# Tuning a helical minibinder against an oyster EF-hand protein

The starting design is a three-helix minibinder that lays its first and third helices against the target, an EF-hand domain-containing protein from oysters (Ostreidae).

Target: MSLNIEKQQEAEEVFRDLDRDGNGFIDESELATALRRVGLNPSLKEIQSMIGEVDSDGNRKLDFDEFLRYVKHTYKDPDEIRCNLTEAFKVFDANKDGFISREELKAVLTKMGEKLSEKEFDEMVRVADSNGDGRIDYEEYVNMMCQSTE

Starting binder: SMSPDEQAQQALAEAVLLMEIELYKNTDDEEIKRRLEERLTPEYQERRRQRQKEGFQELKEEFREARQ

Predicted structure:
């Protein structure tokens, strides 16, 4: 999957900020920070495996090309993410009206994640129920989330 | 190949993670940011993954009962 130019520029800025001595490399701890700043959340084990795959000289550091290759490998196509999320919500939309309630979305977040504070839930879904009627048009919500990751 | 249920479970798990990462990136509330940092650790995500199959099945049953 190829990265669009804006995401490649974001990756360049993040790498440059973390390469504090300007030598063109970042270490394992800087890599975890860099990946979070571009919207990824790899495990420590995944980071160590990634460095082991690209670090043929054993110095435990990545240059920008290696970092960008990992970002490209793990970044999902927004259209694929949108399609997968929409199909997931359709599992629960038995009457096929294109909506779920705020309480149904909260149940999804709780059962698949963690119980949210009311403040966290409100912040997470504020734009999804912009008219305040207690219904979420999940195709529009999914589209908004996928647009922000482009 | 994955079944429709397995595909839906994986998609919902990814959706939850994506929503949490987006909230983390965009919130001004330091307490929310701190709580999300705890959730986004590798150890926490491993524990979450272990219970997500059961959570998905409970969710399906909950929606089925609500629609009767």
């Amino acid at each position: 999957m190829s990265l669009n130019i804006e995401k490649q520029q974001e990756a360049e800025e993040v790498f440059r900020d973390l390469d504090r001595d300007g030598n063109g490399f970042i270490d394992e701890s800087e890599l975890a920070t860099a990946l979070r700043r571009v919207g990824l959340n790899p495990s420590l084990k995944e980071i160590q495996s990634m460095i082991g795959e690209v670090d043929s000289d054993g110095n435990r550091k990545l240059d920008f090309d290696e970092f960008l290759r990992y970002v490209k490998h793990t970044y999902k196509d927004p259209d694929e993410i949108r399609c997968n999320l929409t199909e997931a919500f359709k599992v629960f939309d038995a009457n096929k009206d294109g909506f779920i309630s705020r309480e149904e979305l909260k149940a999804v977040l709780t059962k698949m994640g963690e119980k949210l504070s009311e403040k966290e839930f409100d912040e997470m879904v504020r734009v999804a129920d912009s008219n305040g009627d207690g219904r979420i048009d999940y195709e529009e919500y999914v589209n908004m989330m996928c647009q922000s990751t482009e | 190949s994955m079944s429709p249920d397995e595909q839906a479970q994986q998609a919902l798990a990814e959706a939850v993670l994506l929503m949490e990462i987006e909230l983390y990136k965009n919130t001004d509330d330091e307490e929310i940011k701190r709580r999300l940092e705890e959730r986004l650790t590798p150890e926490y995500q491993e524990r979450r993954r272990q219970r997500q199959k059961e959570g998905f099945q409970e969710l399906k049953e909950e929606f089925r009962e609500a629609r009767q």

Binder L12, V16, M19, F56, L59 and F63 cover a hydrophobic surface that includes target F92, V108, L109, M112 and M124. Salt bridges line the edges. All structures and binding effects here are model predictions, not experimental findings.

Each mutant is made from, and compared with, the best design so far, called the baseline. Residues belong to the binder unless marked as the target's.

## Helix 1 and the charged rim

The first mutant is L12I/E20A/R51E. L12 sits against target A88, F92 and M112, E20 grazes target M124, and R51 pairs with target E114. Computed binding goes down sharply. I12 keeps the same partners, but E51 loses the salt bridge. Putting an acid near target E114 is a plausible culprit, though the edits are not tested separately.

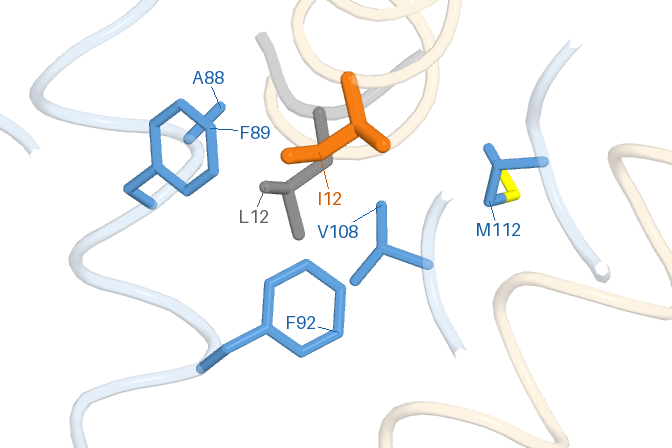
L12I beside target A88, F92 and M112, with the old side chain gray, the new one orange and target residues blue. Here and below, any dashes link polar atoms that lie close in one sampled model; only those that persist from model to model count as bonds in the text.

In D29E/R51D/Q52V, D29 starts out paired with target K119 and R51 with target E114, while Q52 hydrogen-bonds to the backbone of target M112. The modelled interface deteriorates badly. The binder shifts, E29 pairs with target R20 and R37 instead, and all those original polar links disappear, which probably explains the loss.

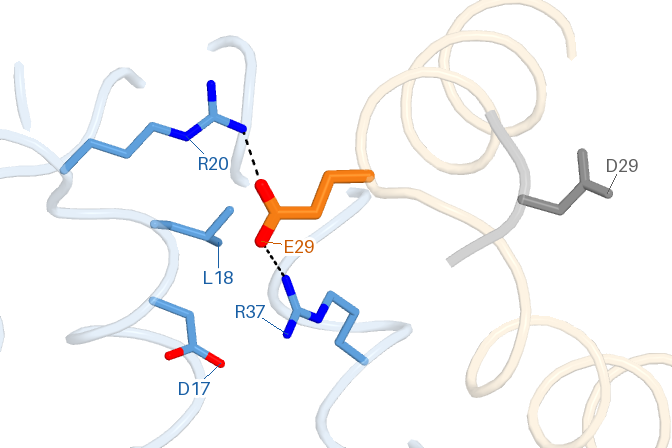
D29E with target R20 and R37, the old binder laid onto the new pose.

Next comes L17F/E22Y/L36I. Neither leucine has a lasting contact, and E22 only brushes target S148. This mutant is predicted to improve binding and becomes the baseline. F17 lies against target R36, G39, L40 and N41, and Y22 against target V127, Y141, M144 and M145, while I36 hardly reaches the target. The rings likely help by covering unused surface, but their shares cannot be separated.

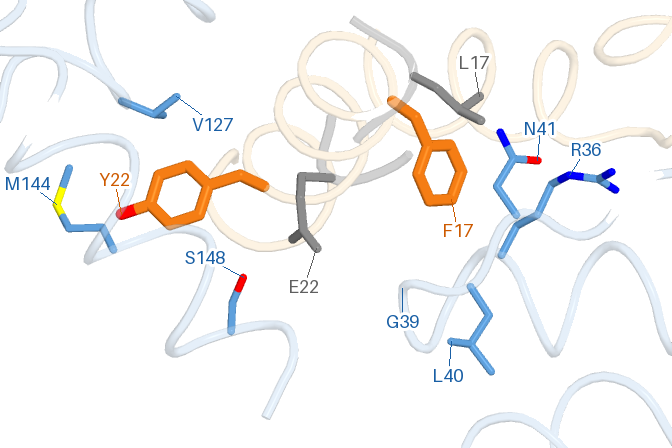
E22Y and L17F with target R36, G39, L40, N41, V127 and M144.

K25R/N26L/G55W changes a lysine paired with target E10, an asparagine contacting target R126 and V127, and a glycine skimming target K111 and M112. Computed binding goes down steeply. R25 keeps the salt bridge, L26 still touches target V127, and W55 meets target K111. Tryptophan may be too bulky here, but the contacts give no clear explanation.

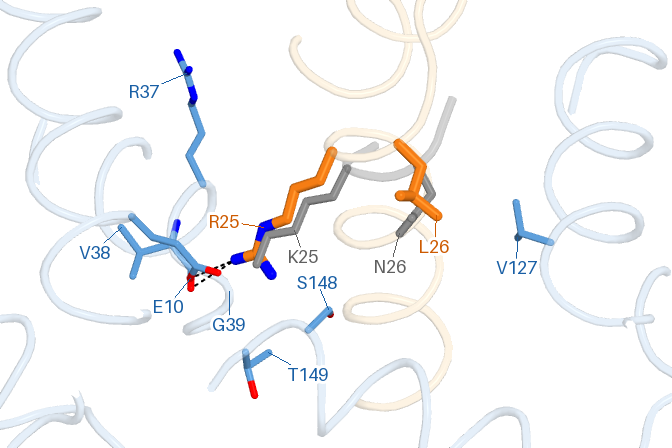
K25R and N26L near target E10, V38 and V127.

N26A alone trims the residue that rests on target V127 and makes a backbone hydrogen bond with target R126. Computed binding holds level, so the baseline stays. Alanine still reaches target V127, suggesting the amide is dispensable.

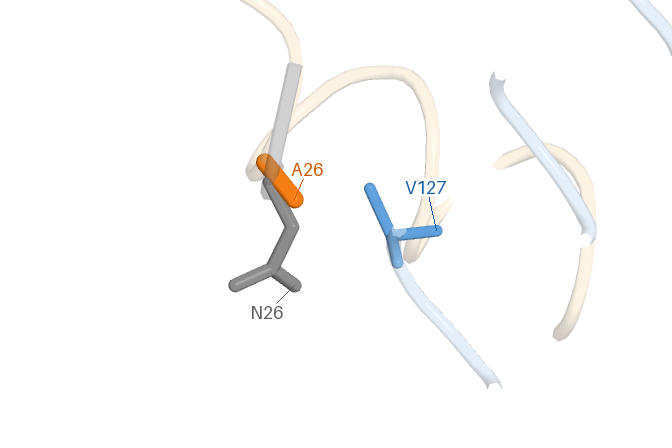
N26A beside target V127.

## Contacts around target R36

P42Q replaces a helix 3 proline touching target A32 and L44. The modelled interface is essentially unchanged. Q42 keeps the latter contact and hydrogen-bonds to target R36, a bond that may merely replace those to water. The edit is not kept.

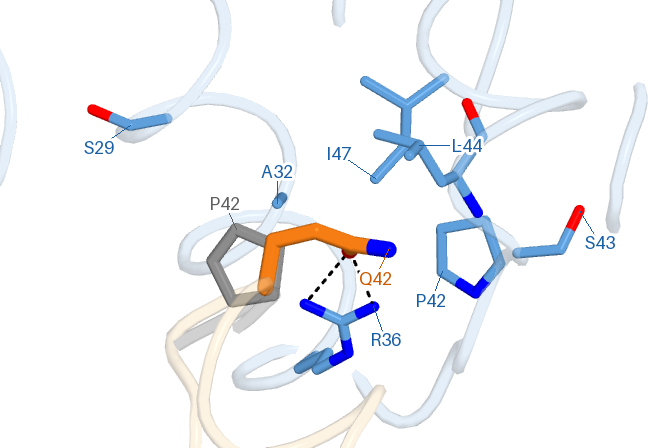
P42Q near target A32, R36 and L44.

F17I/G55D alters the ring lying along target R36 and G39 through N41, plus the glycine near target K111. The pair is predicted to impair binding. I17 only grazes target N41, while D55 touches target K111 without forming a salt bridge. Losing the ring's broad coverage is a likely cause, although D55 may contribute.

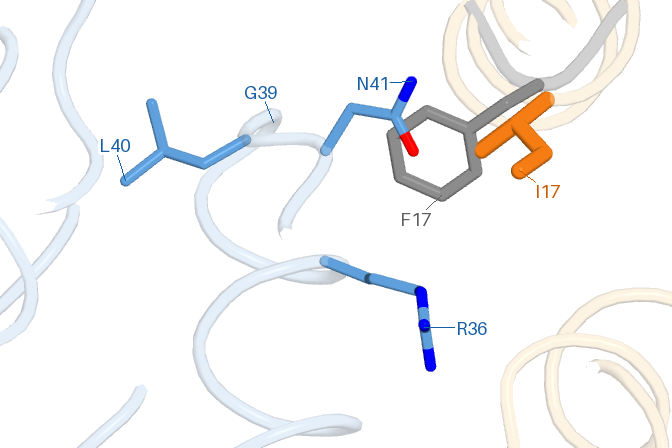
F17I with target R36, G39, L40 and N41.

L40Y enlarges a helix 2 leucine that leans on target R36 and shares a backbone hydrogen bond with it. Computed binding barely moves, and leucine stays. Tyrosine also reaches target T33 and R37, so extra contact with this polar patch seems to be worth little.

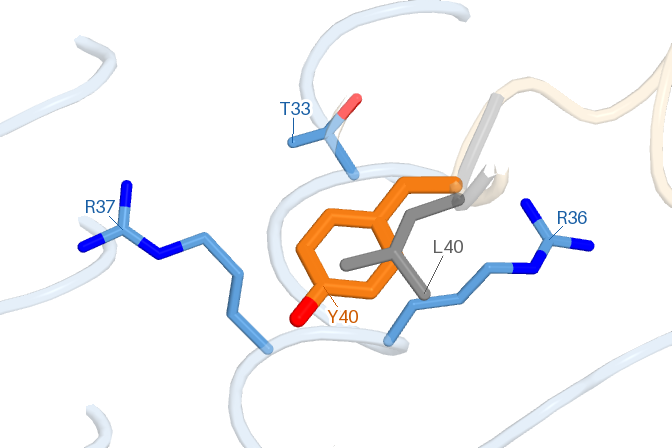
L40Y against target T33, R36 and R37.

## The hydrophobic core and its borders

Before A11S/K25L/L59M, A11 touches target A88, K25 pairs with target E10, and L59 nestles among target F92, A107, V108, K111 and M112. The modelled interface deteriorates. S11 makes only glancing contact, L25 loses the salt bridge, and M59 no longer reaches target F92 or A107. Any of these could account for the drop.

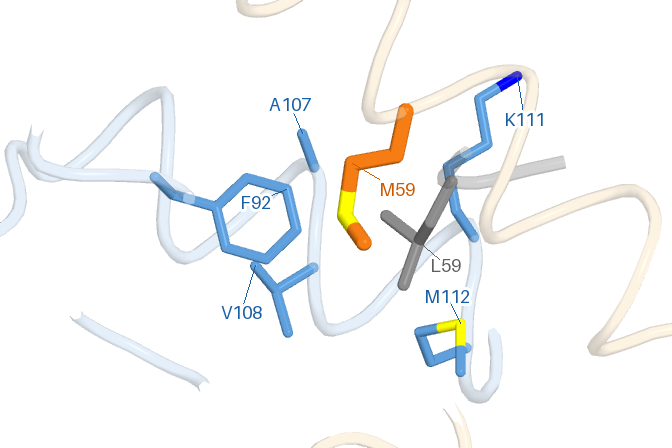
L59M among target F92, A107, V108, K111 and M112.

L23I/D29Y/R49T involves a leucine on target E123, M124 and V127, the aspartate paired with target K119, and an arginine hydrogen-bonded to target N41 and P42. It is predicted to impair binding severely. The binder repositions, I23 retains only target M124, Y29 meets target L18, and T49 has no stable partner. Several anchors probably fail together.

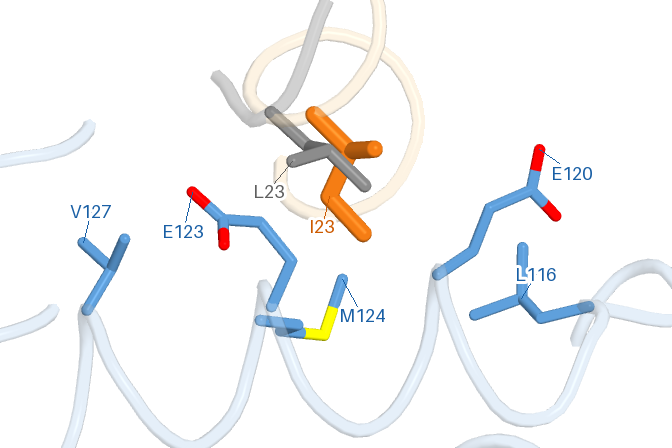
L23I near target E123, M124 and V127.

Y44N shrinks a helix 3 tyrosine that lies on target E114 and hydrogen-bonds to it. Computed binding stays about the same, leaving the baseline in place. N44 scarcely touches that glutamate, so neither ring nor hydrogen bond appears essential.

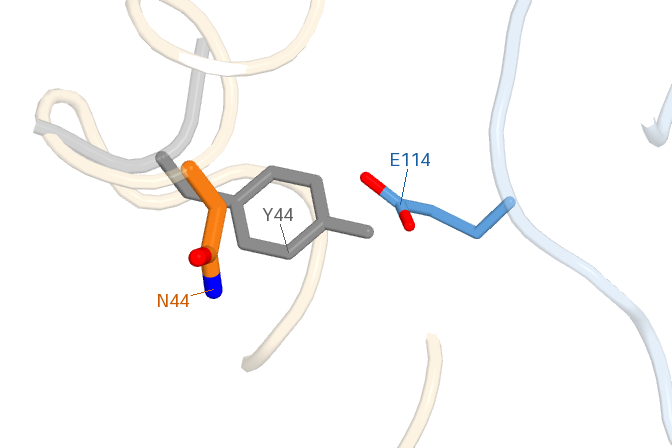
Y44N beside target E114.

Y22F removes the hydroxyl from the ring set among target V127, Y141, M144 and M145. The modelled interface neither improves nor deteriorates, and tyrosine is retained. F22 has the same partners, which suggests that the ring does the work.

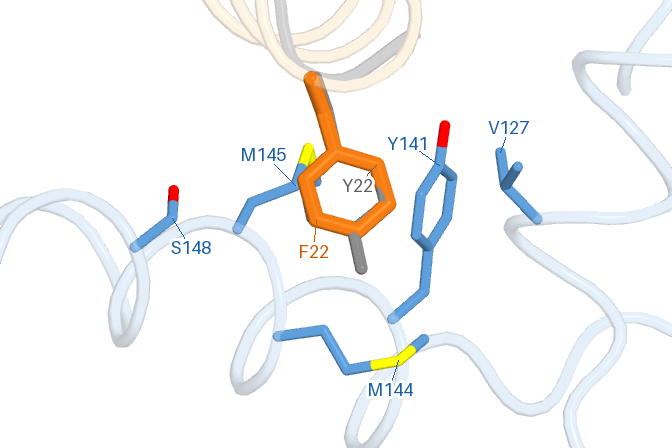
Y22F with target V127, Y141, M144 and M145.

## The outer helices and the edges of the core

In Y44V/F56G/R67Y, Y44 contacts target E114 and F56 covers target M112, while R67 has no persistent partner in this baseline. Computed binding goes down. V44 and Y67 make no lasting contact, and G56 leaves target M112. Since position 44 tolerated asparagine, suspicion falls on F56G, which removes packing and puts a flexible glycine in a helix.

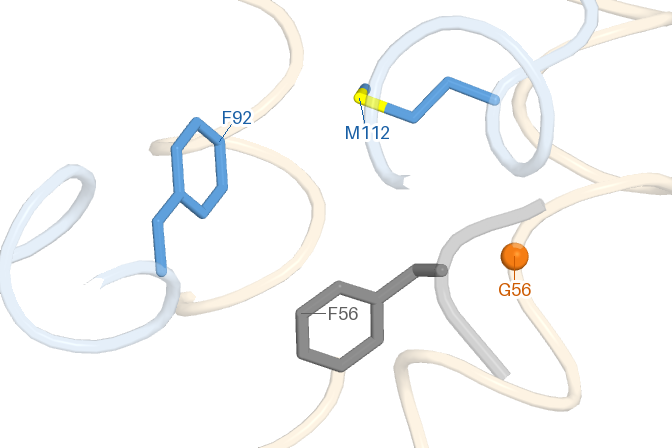
F56G near target F92 and M112.

R67F changes that same unengaged arginine by itself. The modelled interface improves, giving a new baseline. F67 settles on target V91, and V16 and F63 gain contacts with target V108 and A107, respectively. The ring probably extends the hydrophobic interface. Tyrosine found no such contact in the previous mutant, perhaps because of its hydroxyl or the accompanying edits.

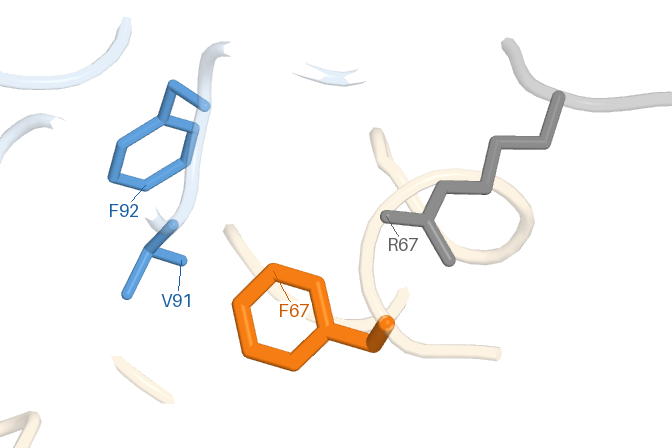
R67F with target V91 and F92, the old binder laid onto the new pose.

I21V/Y22H edits an isoleucine just brushing target R36 and G39, and the tyrosine among target V127, Y141, M144 and M145. The combination is predicted to impair binding. V21 rests on target G39, and H22 keeps all of tyrosine's partners. Smaller, more polar histidine may suit this greasy pocket less than tyrosine or phenylalanine, though I21V is not ruled out.

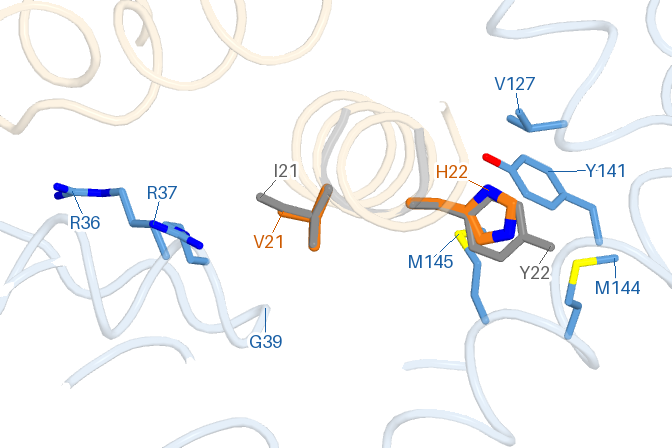
Y22H and I21V with target G39, V127, Y141, M144 and M145.

With L18A/Y44F, the old residues are a leucine touching target G39 and L85 and the tyrosine hydrogen-bonded to target E114. Computed binding goes up, and both edits carry forward. A18 still touches target L85, while F44 lies on target E114, which now pairs with R51 rather than R39. Relieved crowding at 18 or rearranged salt bridges might be responsible, but neither edit is isolated.

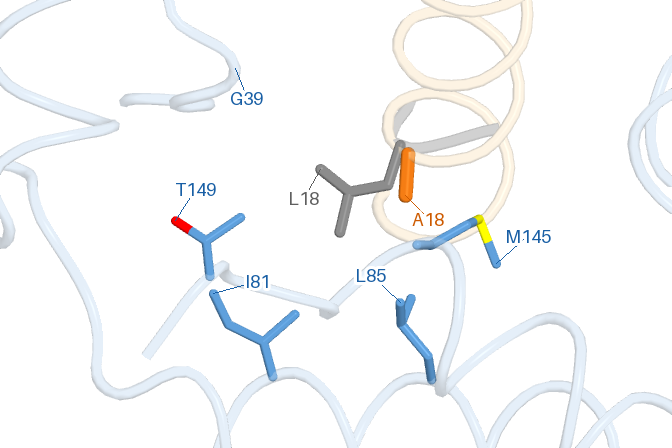
L18A near target G39, L85 and M145.

Q52W/E58D replaces the glutamine bonded to the backbone of target M112 and the glutamate paired with target K111. The modelled interface deteriorates markedly. W52 hydrogen-bonds to target E114 instead, and the shorter D58 loses its salt bridge, although E62 picks one up. V16 and M19 also lose contact with target M112 and L109, respectively, so tryptophan's bulk may be disturbing the core.

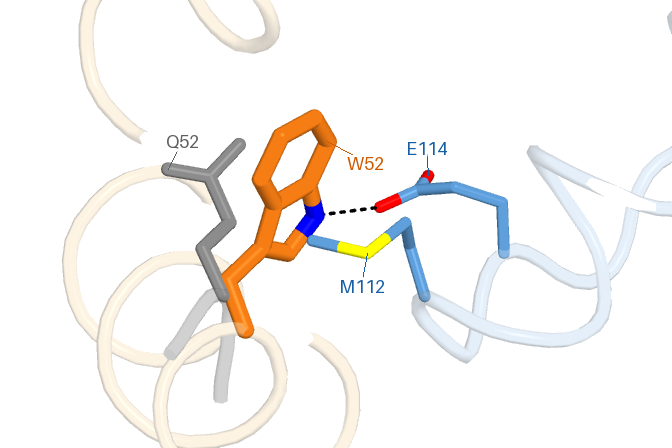
Q52W beside target M112 and E114.

## What this target wants

The best design is L17F/L18A/E22Y/L36I/Y44F/R67F. It is predicted to bind far better than the start, with a confidently modelled interface.

Final binder: SMSPDEQAQQALAEAVFAMEIYLYKNTDDEEIKRRIEERLTPEFQERRRQRQKEGFQELKEEFREAFQ

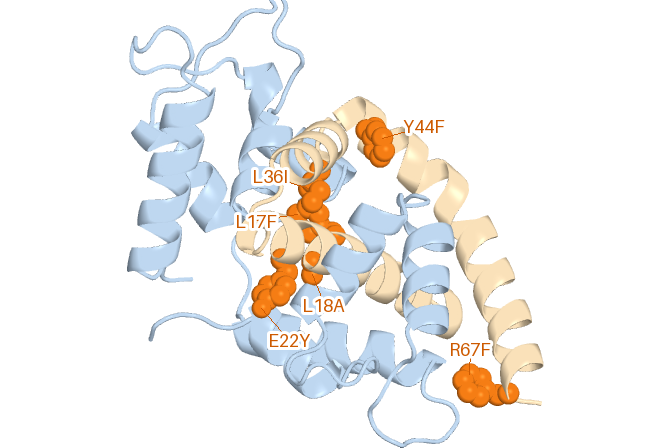
The final complex, with the target pale blue, the binder pale orange and side chains that differ from the start as orange spheres.

The predictions favor a broad hydrophobic face. L12, V16, M19, L23, F56, L59 and F63 carry the core, covering target F92, V108, L109, M112 and M124. Aromatic rings extend it: phenylalanine at 17 beside target G39 through N41, tyrosine or phenylalanine at 22 near target M144 and M145, and phenylalanine at 67, the only edit predicted to help on its own. Alanine suffices at 18, and positions 26, 40, 42 and 44 tolerate the single edits tried.

Around the rim, they favor keeping K25, D29, R51 and E58 opposite target E10, K119, E114 and K111, respectively, and Q52 on the backbone of target M112. Avoid acids at 51, tryptophan at 52 or 55, aspartate at 55, histidine at 22, and loss of the rings at 17 or 56. These warnings all come from combined edits, so blame on any one position remains an inference.